Nanobody design against a Bacteroidaceae Arm DNA-binding domain

A lone histidine, the only one in the target sequence, sits on a helix near the C-terminus, with strands and a short loop close by. The target is an Arm DNA-binding domain-containing protein from Bacteroidaceae, possibly just one domain of it, and the binder is a 124-residue nanobody. Nothing here was assayed: all structures and effects on binding are model predictions.

Target sequence: MKTNRSTFSILFYPNTSKIKKSGACPIVGRITVDGKNTTFSTGLEIMPDDWDNQTGTAKGQSKESVTINKQIEKLRNEISSHYNNMVQ

Starting nanobody: QVQLQESGGGLEQAGDSLRLSCAASGLTLGLKVAGWFRQAPGKEREFVAYIDLDDGSTYYTNSVKGRFTISRDNAKNTVYLQMNSLKPEDTAVYYCARGFGLGDLRRERSYKYWGQGTQVTVSS

The two are predicted to dock like this:
């Protein structure tokens, strides 16, 4: 499905290029505006097997997964709000 | 909630140097750009400099190139503005700002969070 609006998206994913001894990877945010992207560190980390690539969220109902997902959603909302204010 | 605190302002003579600091507190994740702006009496606030906190690249307005240096200490979550060879026209309230790196980084609208400002006065 195609829309005519300007594109803005945020993707979160574990950066497997930076895997730690524990097996955990830092979670990176990628902001894409009209096809151009930039990335940033979230300061969060997760085991790659605990990440759901289809939803871009931590799997399961553990306190760790719920906390990660809450922090990611808060960051997504803050960045989206700033983008919307900036382009007005 | 992100809070920015400028410090280091004061009264200086022309030709002197001054270093401003901007300490950030709170959740600053994703705020990869920091900038300095200034507002002289009776004027609009204007861009001075910005730094990308991830790669250290910098950009300066023409009137301060070669005299001012923006830098960072990521471990302290602090950004600095070293102001050398001060001139009376540098007199202003200096504001630090943080943004996500979206848009034209010389524009105020590209920055989400702002400090309350610190006064710099340069007499001749």
């Amino acid at each position: 499905m195609k829309t005519n609006r300007s594109t803005f998206s945020i993707l979160f994913y574990p950066n497997t290029s930076k895997i730690k001894k524990s097996g955990a990877c830092p979670i990176v945010g990628r902001i894409t505006v009209d096809g151009k992207n930039t990335t940033f560190s979230t300061g969060l980390e997760i085991m790659p097997d605990d990440w759901d690539n289809q939803t871009g969220t931590a799997k399961g109902q553990s306190k760790e997964s719920v906390t990660i997902n809450k922090q990611i959603e808060k960051l997504r909302n803050e960045i989206s709000s700033h983008y919307n204010n900036m382009v007005q | 909630q992100v809070q920015l605190q400028e410090s280091g302002g004061g009264l200086e003579q022309a030709g002197d140097s001054l270093r401003l600091s901007c300490a950030a507190s709170g959740l600053t994740l994703g705020l990869k750009v920091a900038g300095w702006f200034r507002q002289a009496p009776g004027k609009e606030r204007e861009f001075v400099a910005y730094i990308d906190l991830d790669d250290g690249s910098t950009y300066y307005t023409n009137s301060v190139k070669g005299r001012f240096t923006i830098s960072r200490d990521n471990a302290k979550n602090t950004v600095y503005l070293q102001m050398n060879s001060l001139k009376p026209e540098d007199t202003a309230v200096y504001y630090c700002a943080r943004g996500f790196g979206l848009g034209d980084l010389r524009r105020e609208r590209s920055y989400k969070y702002w400090g309350q400002g610190t006064q710099v006065t340069v007499s001749s």

Residues are numbered sequentially along each chain, not by an antibody scheme. Each step mutates the template, meaning the best design so far. At the outset this is the starting nanobody, which the model cannot place reliably on the target.

Arg109→Leu, in CDR3, leaves predicted affinity about level. Neither version docks convincingly, so there are no contacts to compare, and the template keeps arginine.

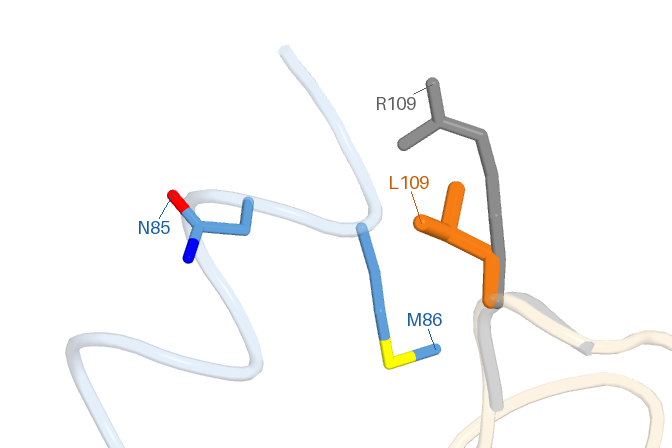
Binder Arg109→Leu near target Asn85 and Met86, with the old side chain gray, the new one orange and target residues blue. These views use one predicted model apiece and draw its polar contacts as dashes; some don't hold up in repeat predictions, and the text doesn't count them.

With Phe100→Trp, also in CDR3, predicted affinity rises. A defined pose appears, with the indole lying against Leu75, Glu78, Ile79 and His82 of the target helix. The larger ring probably covers enough nonpolar surface to anchor the loop. Trp100 enters the template.

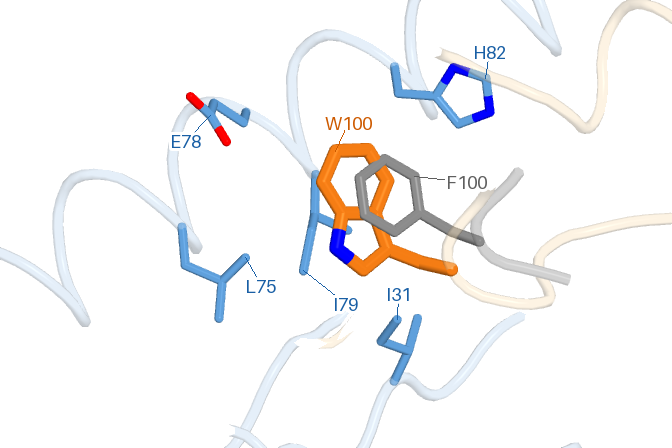
Binder Phe100→Trp with target Ile31, Leu75, Glu78, Ile79 and His82.

Leu29→Phe/Ser110→Asp is far superior by the score, and both mutations are carried forward. Phe29 in CDR1 meets target Thr42 and Leu75, as leucine did, and Asp110 in CDR3 retains a backbone hydrogen bond to target His82. The contacts change elsewhere: binder Trp100 trades Leu75 and Glu78 for Ile31 and Phe40 on the target's strands, and binder Lys32 loses its hydrogen bond to target Thr38. Seating the indole between helix and strands may explain the gain, but neither mutation can be credited alone.

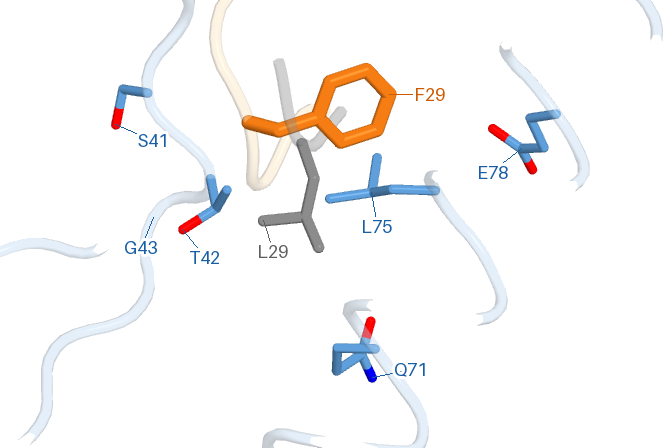
Binder Leu29→Phe with target Ser41, Thr42, Gly43, Gln71, Leu75 and Glu78.

Predicted affinity falls sharply with Tyr113→Asp. The CDR3 tyrosine hydrogen-bonds to target Glu78, whereas aspartate makes no lasting contact. It is probably too short, and it brings a negative charge toward an acidic partner. Renewed contacts of binder Lys32 with Thr38 and Trp100 with Glu78 do not compensate, so tyrosine stays.

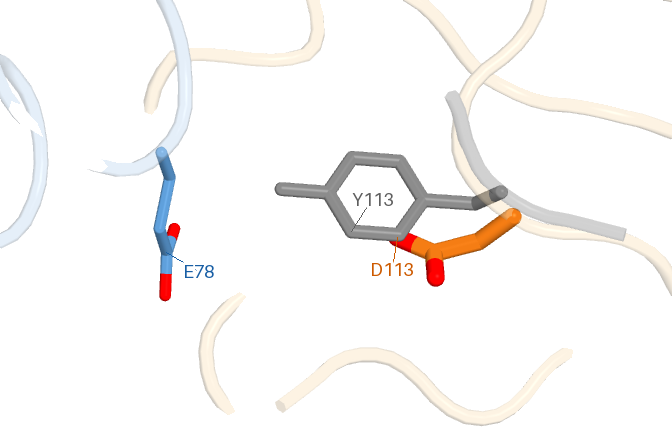
Binder Tyr113→Asp with target Glu78.

Thr28→His, in CDR1, is predicted to be very harmful. Threonine only grazes Thr42 and Gly43 in the target loop, while histidine rests against Glu78 and hydrogen-bonds to it. However, binder Trp100 loses target Phe40, suggesting that the new bond comes at the cost of a poorer fit for the anchor. The mutation is dropped.

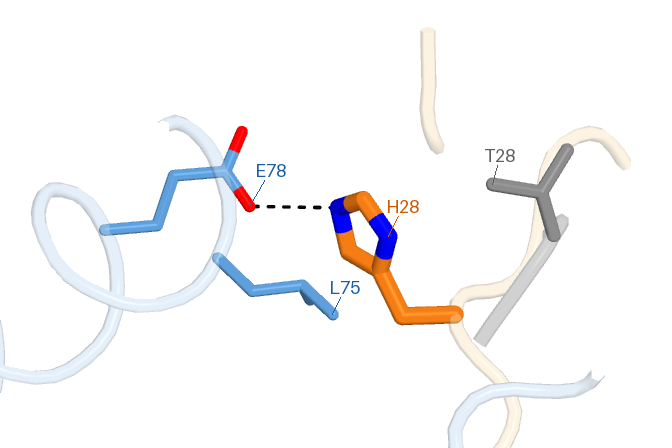
Binder Thr28→His with target Leu75 and Glu78, the old binder overlaid on the new pose.

For Trp100→Lys, the predicted effect is strongly negative. Tryptophan contacts target Ile31, Phe40, Ile79 and His82, and with lysine no reliable pose remains. A flexible, charged chain is a poor substitute for a broad ring on this largely hydrophobic patch, which likely accounts for the loss. Trp100 is retained.

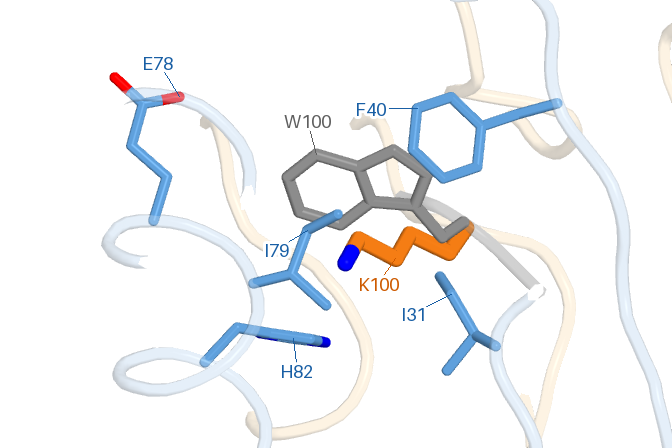
Binder Trp100→Lys, overlaid on the template's pose, with target Ile31, Phe40, Glu78, Ile79 and His82.

Gly30→Arg/Lys112→Tyr has much lower predicted affinity and is set aside. Position 30 in CDR1 keeps its backbone-to-backbone hydrogen bond with target Ser41, and position 112 in CDR3 still leans on target His82. Binder Arg109 gains a backbone hydrogen bond to His82, but Trp100 loses target Ile31. The added bulk may shift the anchor, though either mutation could be responsible.

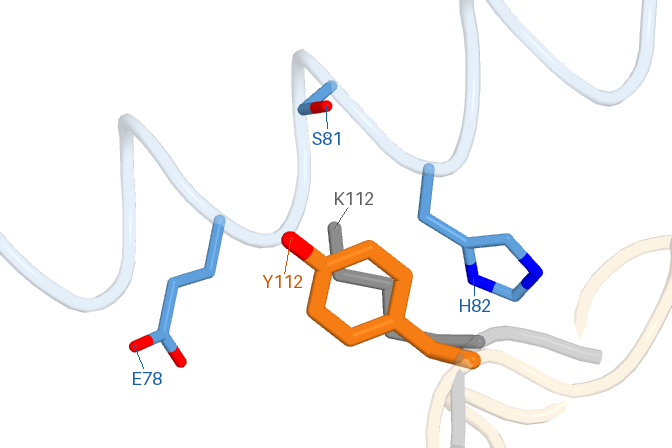
Binder Lys112→Tyr with target Glu78, Ser81 and His82.

Gly30→Trp is far inferior by the score. Glycine pairs its backbone with target Ser41, while the tryptophan variant has no dependable pose. Such pairing brings the chains close together, plausibly too close for an indole. The template is unchanged.

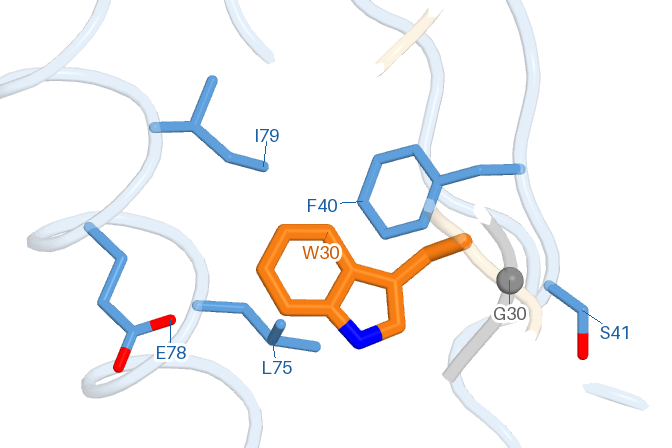
Binder Gly30→Trp, overlaid on the template's pose, with target Phe40, Ser41, Leu75, Glu78 and Ile79.

Leu102→Asn/Tyr113→Thr sends predicted affinity far lower. In the template, these CDR3 residues supply leucine's packing against target Ile31 and Met86 and tyrosine's hydrogen bond to Glu78. The variant cannot be placed with confidence and is discarded. A polar amide suits that greasy surface poorly and threonine lacks tyrosine's reach, so both may contribute.

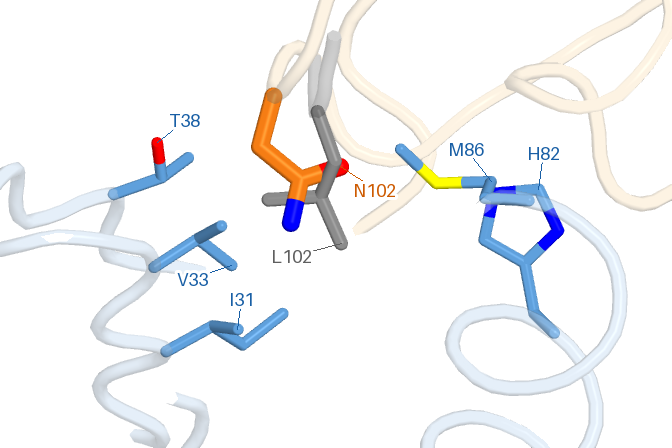
Binder Leu102→Asn, overlaid on the template's pose, with target Ile31, Val33, Thr38, His82 and Met86.

The predicted effect of Thr28→Asn is heavily negative. Threonine's light touch on target Thr42 and Gly43 gives way to no stable contact, and binder Trp100 picks up Glu78 while losing Phe40. Both replacements at position 28 thus cost the Phe40 contact, hinting that threonine helps set the shape of CDR1. It remains in place.

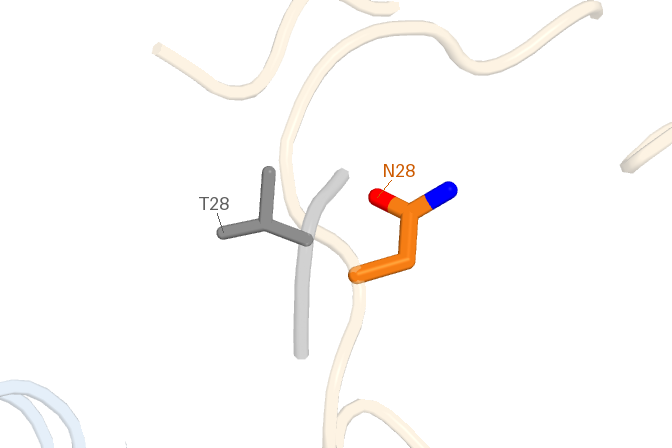
Binder Thr28→Asn, the old binder overlaid on the new pose, with no target residue near enough to draw.

Arg109→Lys is predicted to be harmless, though no real improvement. Both side chains lie against target Met86, and both residues hydrogen-bond to the backbone of Gln88. One long, basic residue apparently serves as well as the other, and arginine stays.

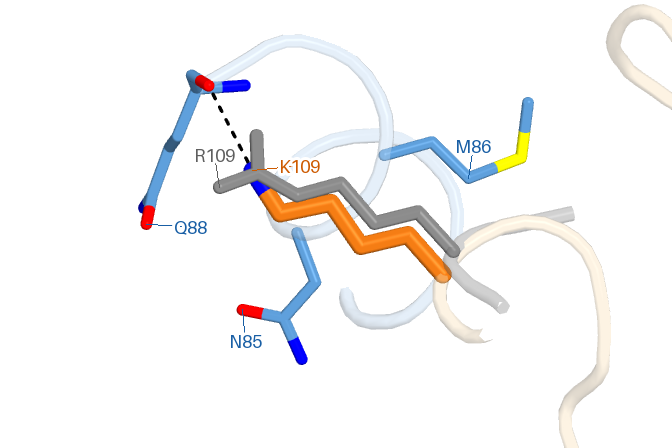
Binder Arg109→Lys with target Asn85, Met86 and Gln88.

With Lys32→Ala/Trp100→Phe, predicted affinity falls steeply, and neither mutation is kept. Lys32 in CDR1 only brushes target Thr38, whereas Trp100 spans Ile31, Phe40, Ile79 and His82. The variant has no trustworthy pose, like the earlier designs carrying Phe100. That points to the smaller ring, although a cost from Ala32 cannot be excluded.

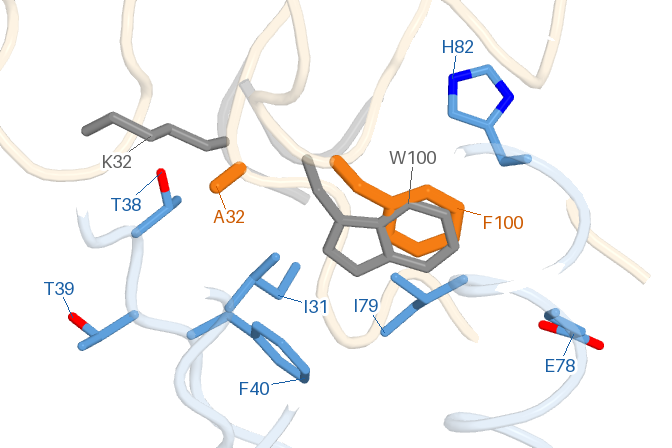
Binder Lys32→Ala/Trp100→Phe with target Ile31, Thr38, Thr39, Phe40, Glu78, Ile79 and His82.

Tyr111→Val is predicted to be severely harmful. This CDR3 tyrosine makes only marginal contact with target His82, yet replacing it leaves the model unable to settle on a pose. The contacts do not explain this; the ring may support the loop's own fold. The template keeps it.

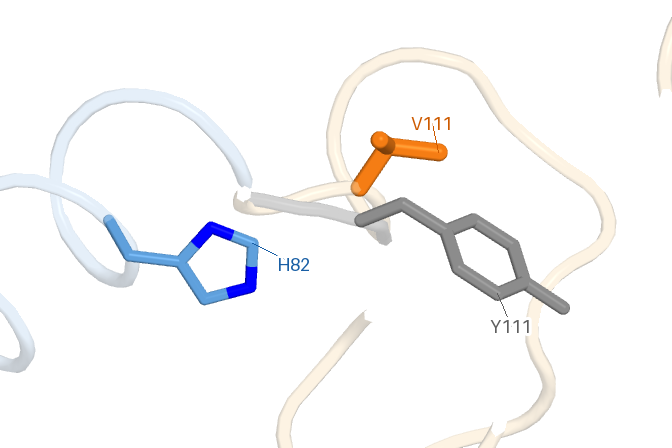
Binder Tyr111→Val, overlaid on the template's pose, with target His82.

Gly30→Ser is predicted to be helpful. The backbone pairing with target Ser41 persists, and serine adds a second hydrogen bond to that residue's backbone. Its hydroxyl seems small enough to fit where tryptophan, and perhaps arginine, would crowd the interface. Ser30 joins the template.

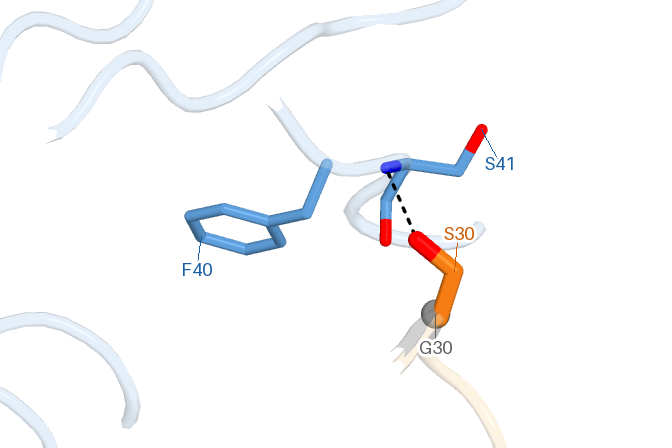
Binder Gly30→Ser with target Phe40 and Ser41.

Under Leu102→Ile, predicted affinity holds roughly steady. Isoleucine keeps target Ile31 and Met86 and adds Val33 and His82, while binder Lys32 no longer rests on Thr38. Either branched hydrophobic residue appears to suit this patch, and the extra contacts bring no clear gain. Leucine stays.

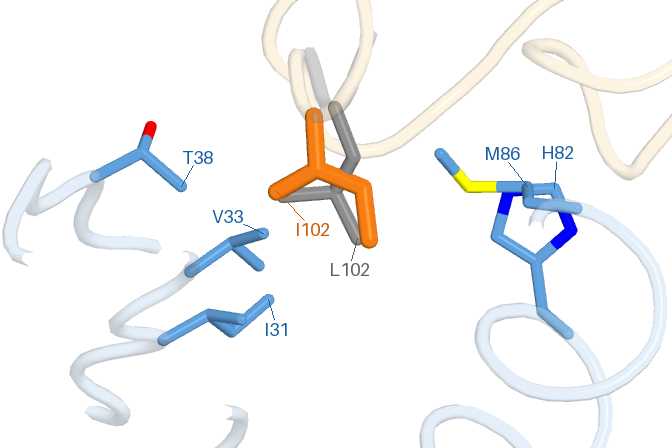
Binder Leu102→Ile with target Ile31, Val33, Thr38, His82 and Met86.

Arg109→Leu, now on a template with a defined pose, has a neutral predicted effect. Arginine's packing against target Met86 becomes glancing contact with His82, Asn85 and Met86. Since lysine is also tolerated, this position seems to need no particular charge. The template is left as it is.

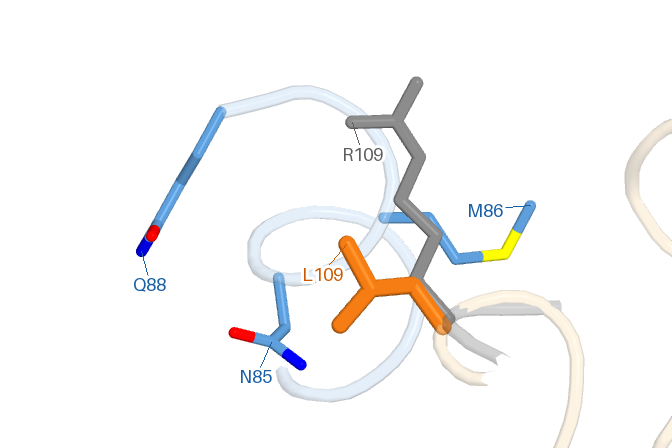
Binder Arg109→Leu with target Asn85, Met86 and Gln88.

The best design carries Leu29→Phe/Gly30→Ser/Phe100→Trp/Ser110→Asp. Its predicted affinity is far higher than the starting nanobody's, and its interface is modelled with confidence.

Final nanobody: QVQLQESGGGLEQAGDSLRLSCAASGLTFSLKVAGWFRQAPGKEREFVAYIDLDDGSTYYTNSVKGRFTISRDNAKNTVYLQMNSLKPEDTAVYYCARGWGLGDLRRERDYKYWGQGTQVTVSS

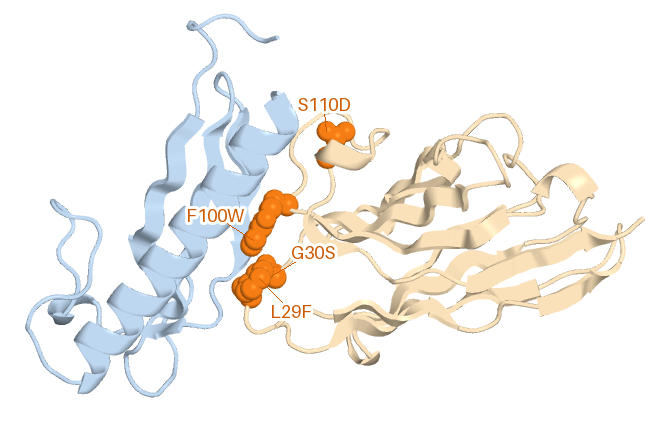
The final complex, with the target pale blue, the binder pale orange and side chains that differ from the start as orange spheres.

Above all, the predictions favor tryptophan at binder position 100, bridging target Ile31 and Phe40 on the strands and Ile79 and His82 on the helix. Beside it they favor leucine or isoleucine at 102, against Ile31 and Met86, and tyrosine at 113 to hydrogen-bond with Glu78. In CDR1, a small serine at 30 bonds to the backbone of target Ser41, and Phe29 covers Thr42 and Leu75. Binder Asp110 and Lys112 meet His82, though the merits of Phe29, Asp110 and Lys112 are not individually established. Position 109 is permissive.

The predictions disfavor a smaller or charged residue at 100, bulk at 30 and short polar residues at 113. They also favor preserving binder Thr28 and Tyr111, however slight their contacts, and avoiding new bonds that come with Trp100 losing hold of target Ile31 or Phe40.